# Reading a Methyltransferase Surface Through a Nanobody

Let's begin with the surface our binder covers: part helix, part loop, with a strand edge alongside. It offers a greasy patch, a scatter of acids, and a loop of small residues. It belongs to a methyltransferase type 12 domain-containing protein, from a family of enzymes that transfer methyl groups. Everything here, structures and binding outcomes alike, is computed; nothing has been measured.

The target: MALLRSTIDPDREAADLRAYLGDAYDHERLVHYEAQLETELADIGDEQALYRRSVGYLYNLTAFAMTGTKDPYREWIDAALPAGGRLVDVGCGIGADGLALMRGGGHQVTFADFDNPSVAYLRTRLAALGEAGAAARIVDLDRESLPDGHDLAYAFDVLEHVEEPFALLASMEAAADLVLVNLLEPEPGETALHHELPVRDLLDHATARGLVRYRRFHGGRSHLVLYRGGAPAQSLGLAARLRSRAVRLRGARATG

The binder is a nanobody, a single antibody domain that reaches its target mostly through three loops, CDR1, CDR2 and CDR3. Numbers run sequentially along each chain as shown, not by an antibody scheme.

The starting binder: EVQLQASGGGLVQAGGSLRLSCAASGRTRGIYATAWFRQAPGKEREFVTAIKWLGGITSYTDSVKGRFTISRDNAKNTVYLEMNSLKPEDTAVYYCATSTFPGASDTSRQSLYDYWGQGTQVTVSS

Predicted complex (target, then binder):
Amino acid sequence: MALLRSTIDPDREAADLRAYLGDAYDHERLVHYEAQLETELADIGDEQALYRRSVGYLYNLTAFAMTGTKDPYREWIDAALPAGGRLVDVGCGIGADGLALMRGGGHQVTFADFDNPSVAYLRTRLAALGEAGAAARIVDLDRESLPDGHDLAYAFDVLEHVEEPFALLASMEAAADLVLVNLLEPEPGETALHHELPVRDLLDHATARGLVRYRRFHGGRSHLVLYRGGAPAQSLGLAARLRSRAVRLRGARATG
Amino acid sequence: EVQLQASGGGLVQAGGSLRLSCAASGRTRGIYATAWFRQAPGKEREFVTAIKWLGGITSYTDSVKGRFTISRDNAKNTVYLEMNSLKPEDTAVYYCATSTFPGASDTSRQSLYDYWGQGTQVTVSS
Repeated sequence: MALLRSTIDPDREAADLRAYLGDAYDHERLVHYEAQLETELADIGDEQALYRRSVGYLYNLTAFAMTGTKDPYREWIDAALPAGGRLVDVGCGIGADGLALMRGGGHQVTFADFDNPSVAYLRTRLAALGEAGAAARIVDLDRESLPDGHDLAYAFDVLEHVEEPFALLASMEAAADLVLVNLLEPEPGETALHHELPVRDLLDHATARGLVRYRRFHGGRSHLVLYRGGAPAQSLGLAARLRSRAVRLRGARATG
Repeated sequence: EVQLQASGGGLVQAGGSLRLSCAASGRTRGIYATAWFRQAPGKEREFVTAIKWLGGITSYTDSVKGRFTISRDNAKNTVYLEMNSLKPEDTAVYYCATSTFPGASDTSRQSLYDYWGQGTQVTVSS
């Protein structure tokens, strides 16, 4: 059943940010986050410095969470693990997806990212959940590799920001039995903020590992890919290879 | 995926008014922005107006400011275009379109919009 249980309440997202920033909260920054990001990036000149140090970037992540653009992505996690599962959220940012998966989906989430203002904010959000939040784990990717033993590892809007997307997939595959990622097609005229993903090569990789589910979203710009992880990688037998290719063909034909 | 149905077009005399509707179905929770574009015969499709989900921020092309108003009814998943003081140069097929790709500061670009309605004819007689 494709019923989304792990929902995000936009009003709560905005209210949490206001409570966290207190007197420094600026609602105009939230509403006009696109233009404000452009200004801040121009001033800093370095995307990595912005991501690692900017408190202003919390507005952008909050605004993105307030949209429903990733609702189908969380829906797929809920469908794959209907009784809840052990998840790792790779590149978690402010943790909006993982928090929704904890609250509504009954999942246990390990949050993985660099130590940055987004994670500092996430810590306060987890603390507000009491016992449920204490069960979550935060992993600093500058100090640790991803822990193993998970049911599913996911990365949403992450791969286009890393230099070595295959290396990230390998670490996710070692951490979990299932891997879920979205692969963004480059948009003409897009800024240098995104690396040009080798989407076909990444999809070929996932197909060879064993696709479970595949669809394109957002006018075909986002390839949502669920495939088998686990280490060591194992060759698929003929029947499994045919099933994986059939999943890919169905997903490639799907309109909307 | 989003399906859009535009309606409300027709023939009206100069100075008159029309209200266009754009009803959305499917995964409507992912909509970031909804816009109206128009295309007169022999001309390129042009931006008319847009509304963003966050904050209800609207934008208008200069030639319609003060005459056209975009609004949204969230309960009906419908966006409206109120067109007043219509001029013969407003004659066009009007298309509604949605974007599910957040973060764009310029909502007037056609490439932002991934789902398009069929269009509805507006004819303004002199």

In the starting model, the binder's CDR2 holds the greasy patch. W53 leans on target P10 and M66, L54 sits among V31, Y33, A63 and M66, and I57 covers V31 and H32. The target's acids meet basic binder residues: K52 pairs with E34, R29 with D71, and R27 with E75. CDR3 stretches over the rest, from F64 and T69 to H218 and R221.

Each round puts one or two swaps into the parent, our running best. As I name them, try guessing what happens.

## Round 1: G30T and A104R

Two swaps, two loops. G30, in the binder's CDR1, only skims target G68 and T69. A104, in CDR3, comes near target E34 without really engaging it.

G30T with A104R on this binder: predicted to bind the target more tightly. The pair becomes the new parent.

T30 now rests against G68, T69 and P72, while R104 forms salt bridges with target E187 and E190. Added contact and charge pairing probably both help, but this round can't divide the credit.

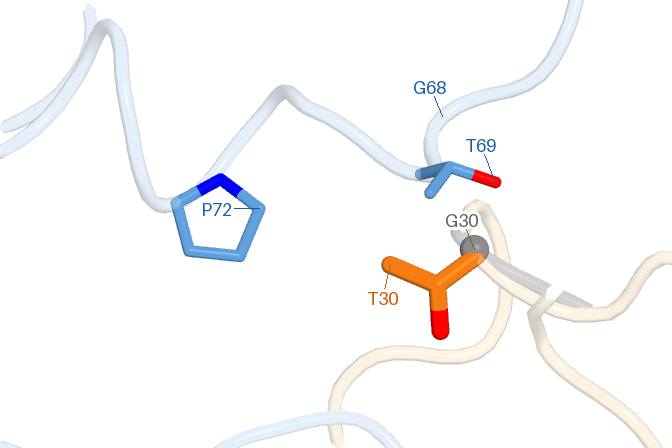
G30T in close-up, with the old side chain gray, the new one orange, and target residues G68, T69 and P72 blue. Each close-up shows one of several predicted models, with close polar atoms joined by dashes; a bond that most other predictions lack is treated as absent in the text.

## Round 2: D106N

D106 sits in the binder's CDR3 and has no steady contact with the target. The swap trades an acid for its neutral, similarly sized cousin.

The binder bearing D106N is predicted to stick to the target as well as the parent does. The parent stays.

N106 has no steady contact either. With no partner nearby, the lost charge probably has little to act on.

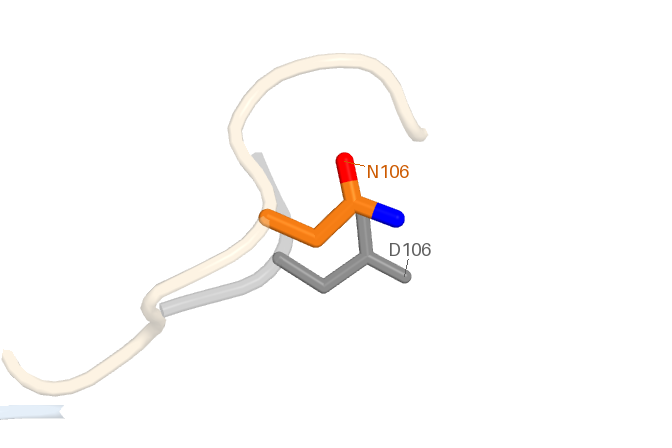
D106N in close-up, with no target residue close enough to be drawn.

## Round 3: R104M

Back to R104 in CDR3, with its salt bridges to target E187 and E190. Methionine is also long and flexible, but carries no charge.

Against the target, the R104M variant is predicted to perform worse than the parent. R104 stays.

M104 drifts near E34 and makes no salt bridge. Elsewhere, binder Y32 gains contact with target Y33, and P102 loses T67. The likeliest reason for the drop is the missing positive charge beside those acids.

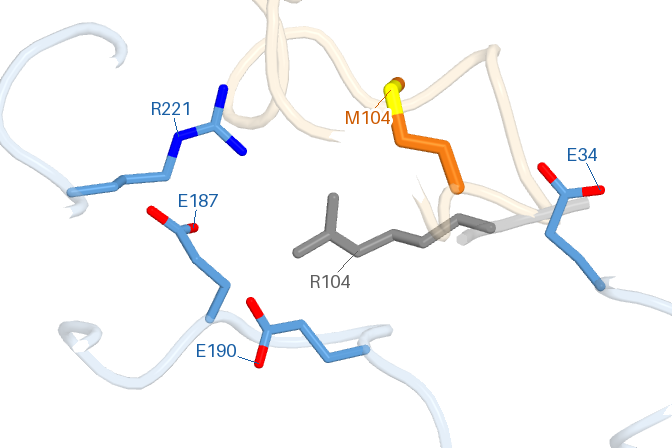
R104M in close-up, with target residues E34, E187, E190 and R221.

## Round 4: P102I and R104H

Two CDR3 swaps now. P102 nestles against target F64, T67 and T69; R104 has the same two acidic partners as before.

Set P102I and R104H against the parent, and the prediction is that they underperform it. Neither is carried forward.

I102 keeps F64 but loses both threonines. H104 merely comes near E34 and E187, while L54 picks up L30. Weaker charge pairing at 104 may contribute, as in the methionine round, but the share belonging to P102I stays unknown.

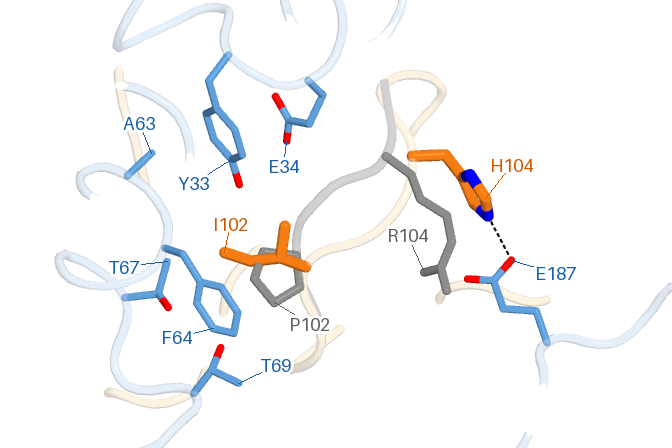
P102I and R104H in close-up, with target residues Y33, E34, A63, F64, T67, T69 and E187.

## Round 5: Y32N

Y32, in CDR1, hydrogen-bonds to target E34. Asparagine is much smaller, still polar, and has no ring.

With Y32N, the predicted affinity of the binder for the target rises. N32 enters the parent.

And yet the hydrogen bond to E34 is gone, and N32 only brushes T67. Binder L54 does gain contact with L30. On paper that's a thin trade, and the contacts don't really account for the gain.

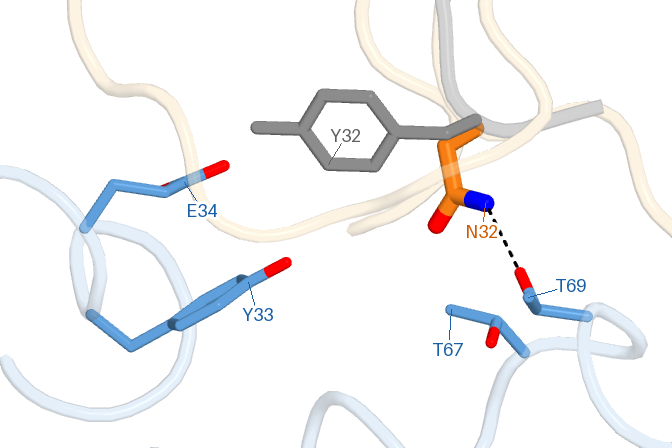
Y32N in close-up, with target residues Y33, E34, T67 and T69.

## Round 6: L112S

L112 lies late in CDR3, with no steady contact to the target. The swap replaces a greasy side chain with a small polar one.

Our calculations indicate that L112S favors complex formation with the target. S112 joins the parent.

S112 doesn't touch the target steadily either, so the interface offers no explanation. An effect within the binder itself is possible, but nothing here demonstrates one.

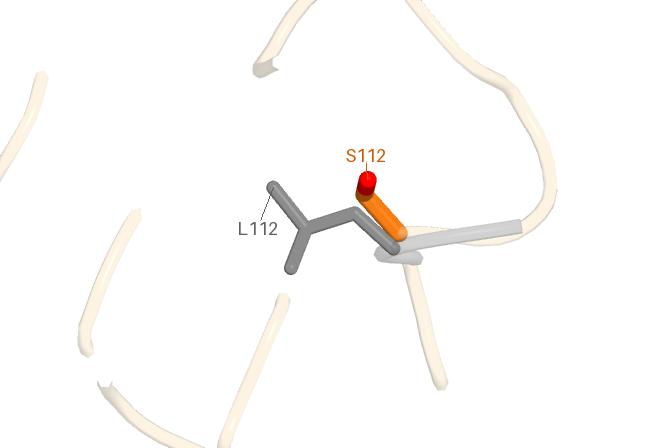
L112S in close-up, with no target residue close enough to be drawn.

## Round 7: R109G and Q110E

Two neighbors in CDR3. R109 passes close to target P188 and G189 without settling there, and Q110 has no steady contact.

R109G with Q110E on this binder: predicted to bind the target just like the parent. The parent holds.

Neither G109 nor E110 makes a steady contact. The original side chains had little hold on the target, so there was probably little to lose.

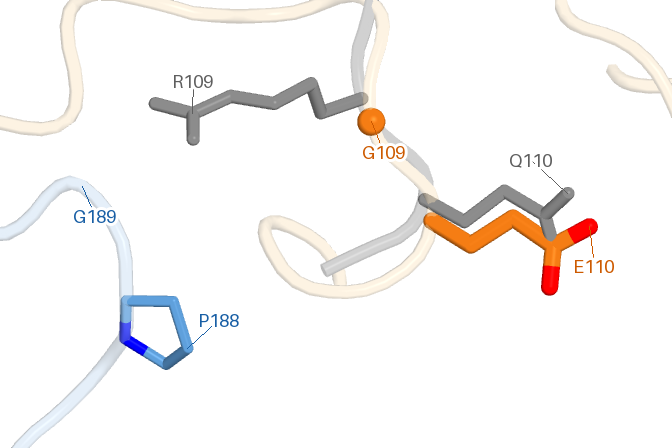
R109G and Q110E in close-up, with target residues P188 and G189.

## Round 8: G103L

G103, in CDR3, uses its backbone to hydrogen-bond with target Y33. Leucine brings a sizeable greasy side chain to a position that had none.

The binder bearing G103L is predicted to stick to the target as well as the parent. G103 stays.

The backbone hydrogen bond disappears, and L103 lies only loosely near Y33 and E34. R104 loses its salt bridge with E187, but also its uncomfortable closeness to R221, another positive charge. Those two changes may partly cancel.

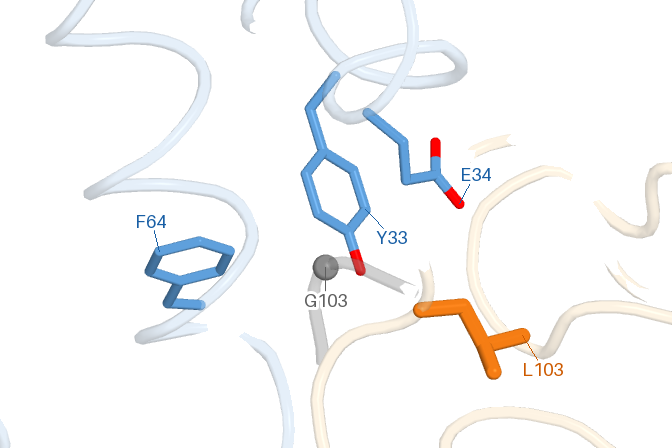
G103L in close-up, with target residues Y33, E34 and F64.

## Round 9: S105T and Q110E

S105, in CDR3, hydrogen-bonds to target E38. Threonine keeps the hydroxyl and adds a methyl group. Q110E returns as its companion, again at a position without steady contact.

Against the target, the variant with S105T and Q110E is predicted to perform on par with the parent. No change is kept.

T105 retains the hydrogen bond to E38 and also rests against E34. Keeping the hydroxyl probably explains why so little changes.

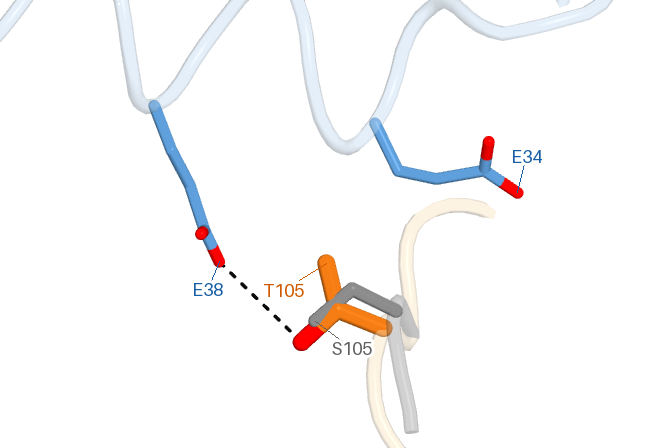
S105T in close-up, with target residues E34 and E38.

## Round 10: N32R and I57F

In the current parent, N32 contacts target T67 and hydrogen-bonds to T69. I57, in CDR2, covers V31 and H32. One swap brings in a long positive side chain, the other an aromatic ring.

Set N32R and I57F against the parent, and they are predicted to underperform it by a wide margin. Both are dropped.

The model can't place this variant reliably, so there are no new contacts to interpret. Both side chains are larger than the ones they replace, and crowding is one possibility. Which swap does the damage remains open.

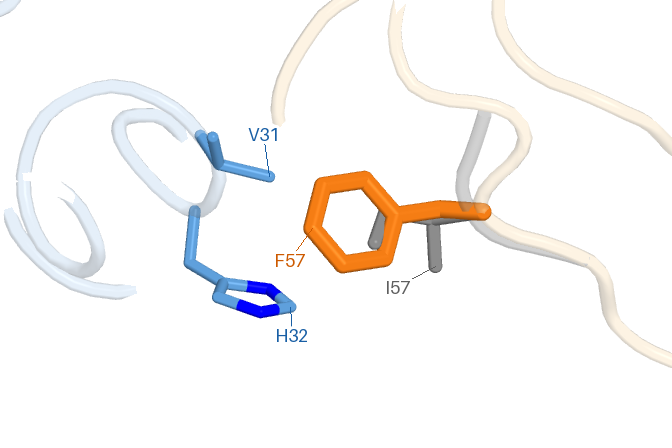
I57F laid onto the earlier design's pose, with target residues V31 and H32.

## Round 11: N32Q

Position 32 again, this time alone. N32 has the same contacts with T67 and T69. Glutamine carries the same amide group on a side chain one carbon longer.

With N32Q, the predicted affinity of the binder for the target falls. N32 remains.

Q32 still contacts T67 and hydrogen-bonds to T69. Around it, S105 gains E34 while F101 loses T69. The extra length may disturb that neighboring contact, though it's a modest clue.

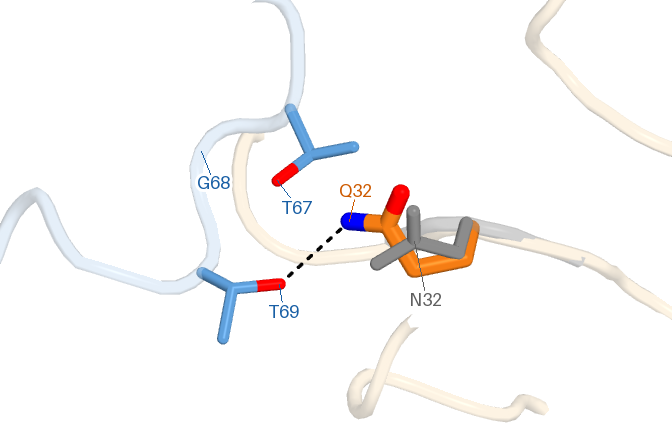
N32Q in close-up, with target residues T67, G68 and T69.

## Round 12: T30Y

T30, in CDR1, sits against target G68 and T69. Tyrosine is far larger and aromatic, but keeps a hydroxyl.

Our calculations indicate that T30Y disfavors complex formation with the target. T30 stays in the parent.

Y30 leaves G68 and T69 for P72 and H218, and F101 loses its contact with T69. The ring is probably too bulky to keep the small loop residues covered.

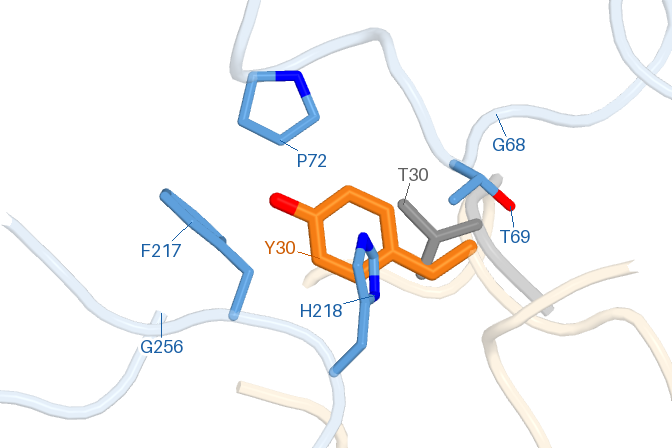
T30Y in close-up, with target residues G68, T69, P72, F217, H218 and G256.

## Round 13: Y115Q

Y115, at the end of CDR3, looks busy. Its side chain hydrogen-bonds to the backbone of target H218 and G219 and lies against both residues. Glutamine is polar too, but has no ring.

Y115Q on this binder: predicted to bind the target just like the parent. Y115 is kept.

Q115 only skims G219, and L54 loses L30. By contact alone we'd expect a cost, and the model doesn't show why there is none.

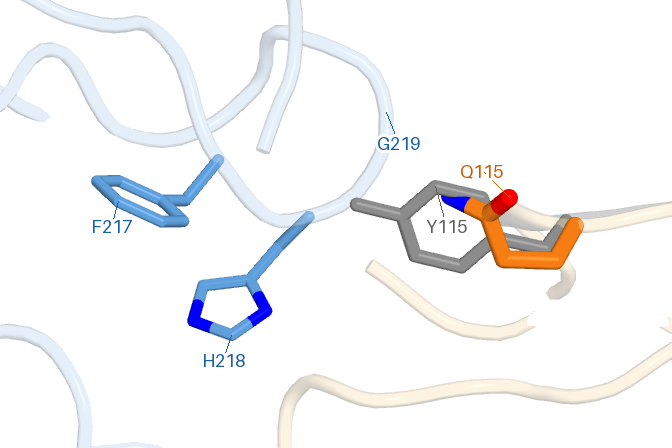
Y115Q in close-up, with target residues F217, H218 and G219.

## Round 14: R29S and P102Y

R29, in CDR1, forms a salt bridge with target D71 and a backbone-to-backbone hydrogen bond with G68. P102, in CDR3, rests against F64 and T69.

The binder bearing R29S and P102Y is predicted to stick to the target far worse than the parent. Neither swap survives.

S29 keeps the backbone bond and hydrogen-bonds to D71, but the salt bridge is gone. Y102 gains plenty: contact with Y33, F64 and T69, plus hydrogen bonds to N60 and T69. Meanwhile L54 loses L30, and T100 no longer rests against H218. Losing the charge opposite D71 is a plausible cause, though the pair can't prove it.

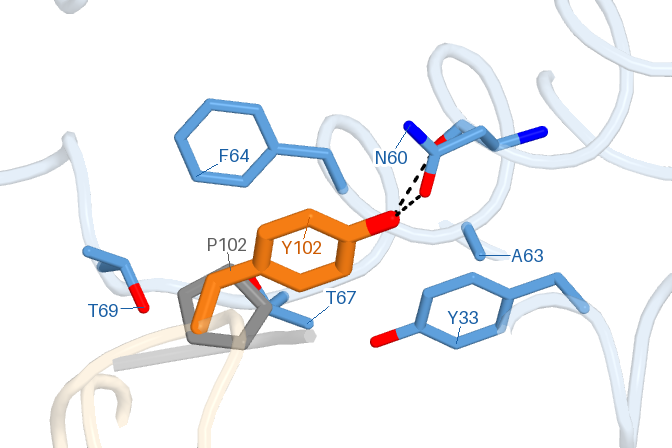
P102Y in close-up, with target residues Y33, N60, A63, F64, T67 and T69.

## Round 15: T30R and F101M

T30 has its usual place by G68 and T69. F101, in CDR3, lies against target T69, L184 and H218. The swaps bring in a long positive side chain and a flexible greasy one.

Against the target, the variant with T30R and F101M is predicted to perform far worse than the parent. Both are set aside.

R30 hovers near T67 and G68, and M101 keeps L184 and H218 but not T69. R29 loses its backbone bond to G68, and N32 its contact with T67. The poorer cover over this loop may matter, but the two swaps can't be separated.

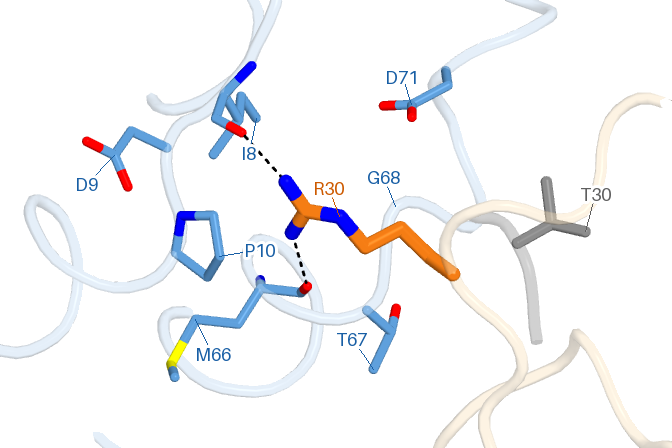
T30R in close-up, with target residues I8, D9, P10, M66, T67, G68 and D71.

## Round 16: G55I

G55, in CDR2, passes close to target V31 with no side chain to offer. Isoleucine adds a branched, greasy one beside a greasy target residue.

Set G55I against the parent, and it is predicted to underperform it by a wide margin. G55 stays.

I55 does settle against V31. But W53 loses both P10 and M66, and N32 loses T67. The added bulk probably pushes the loop out of its good fit, costing more than one new contact repays.

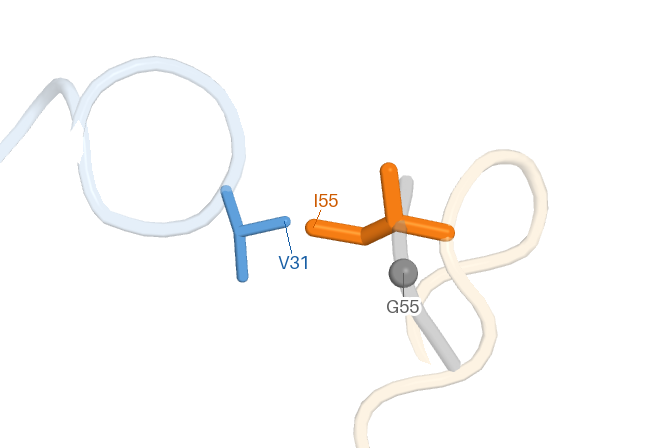
G55I in close-up, with target residue V31.

## Round 17: T100K and D114T

T100, in CDR3, hydrogen-bonds to T69 through its backbone, and also hydrogen-bonds to H218 and rests against it. D114, further along, lies against H218 too.

With T100K and D114T, the predicted affinity of the binder for the target falls sharply. The parent stands.

K100 keeps the backbone bond and its contact with H218, but loses the hydrogen bond to H218. T114 still touches H218. Farther off, R29 loses its backbone bond to G68, and L54 loses M66. The lost hydrogen bond may contribute; the pair leaves the main cause unsettled.

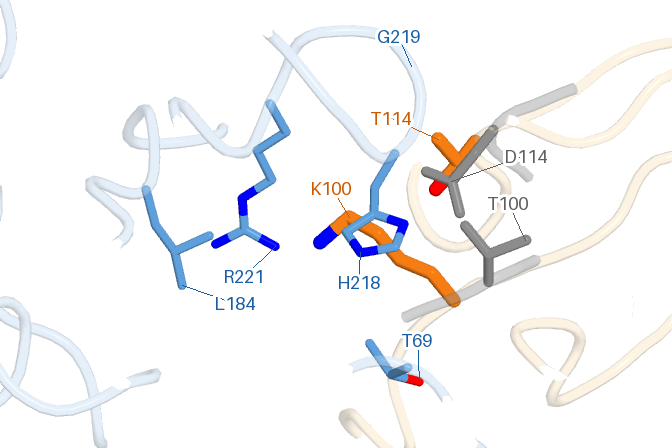
T100K and D114T in close-up, with target residues T69, L184, H218, G219 and R221.

## The design we end with

The overall best is the parent from round 6, carrying G30T, A104R, Y32N and L112S. It is predicted to bind far better than the starting design.

Its sequence: EVQLQASGGGLVQAGGSLRLSCAASGRTRTINATAWFRQAPGKEREFVTAIKWLGGITSYTDSVKGRFTISRDNAKNTVYLEMNSLKPEDTAVYYCATSTFPGRSDTSRQSSYDYWGQGTQVTVSS

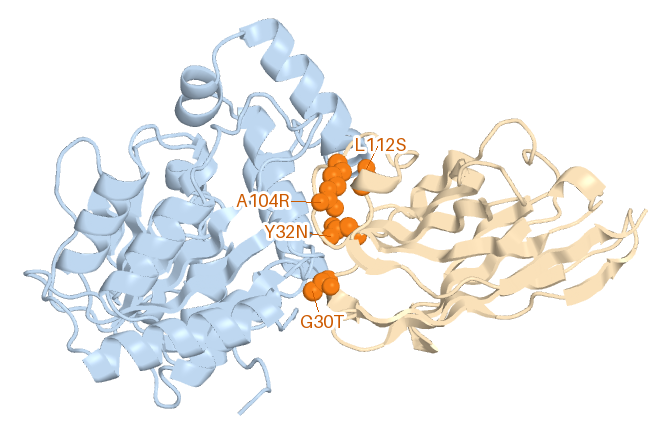
The whole final complex, with the target pale blue, the binder pale orange, and the side chains that differ from the start shown as orange spheres.

## What this target wants from a binder

The predictions favor positive charge opposite the target's acids. At 104, arginine beats methionine in a clean comparison, although the G103L round shows that its bridge to E187 can go without a predicted loss. R29 faces D71, and its replacement by serine fares badly, but only alongside P102Y. R27 and K52 make similar pairings, to E75 and E34, that no round tests.

On the greasy patch, W53, L54 and I57 supply the cover, and keeping them is the cautious choice. Between them, G55 needs to stay small: isoleucine there is costly even though it finds a contact.

Near the T67 to T69 loop, compact polar side chains look best. Threonine at 30 beats tyrosine, and asparagine at 32 beats both tyrosine and glutamine. Arginine at either position appears only in poor pairs, so its own cost is uncertain. In CDR3, T100, F101 and P102 cover this loop and its surroundings, and changes there appear only in losing pairs, so be careful with them.

Other positions are more forgiving. D106N, G103L and Y115Q are each predicted neutral, as are the pairs at 109 with 110 and 105 with 110. Serine at 112 helps for reasons the contacts don't reveal.

So avoid bulk where the fit is close, and don't give up charge beside an acid. Above all, don't judge a swap by its new contacts alone: P102Y and G55I both gain some, in designs predicted to bind far worse.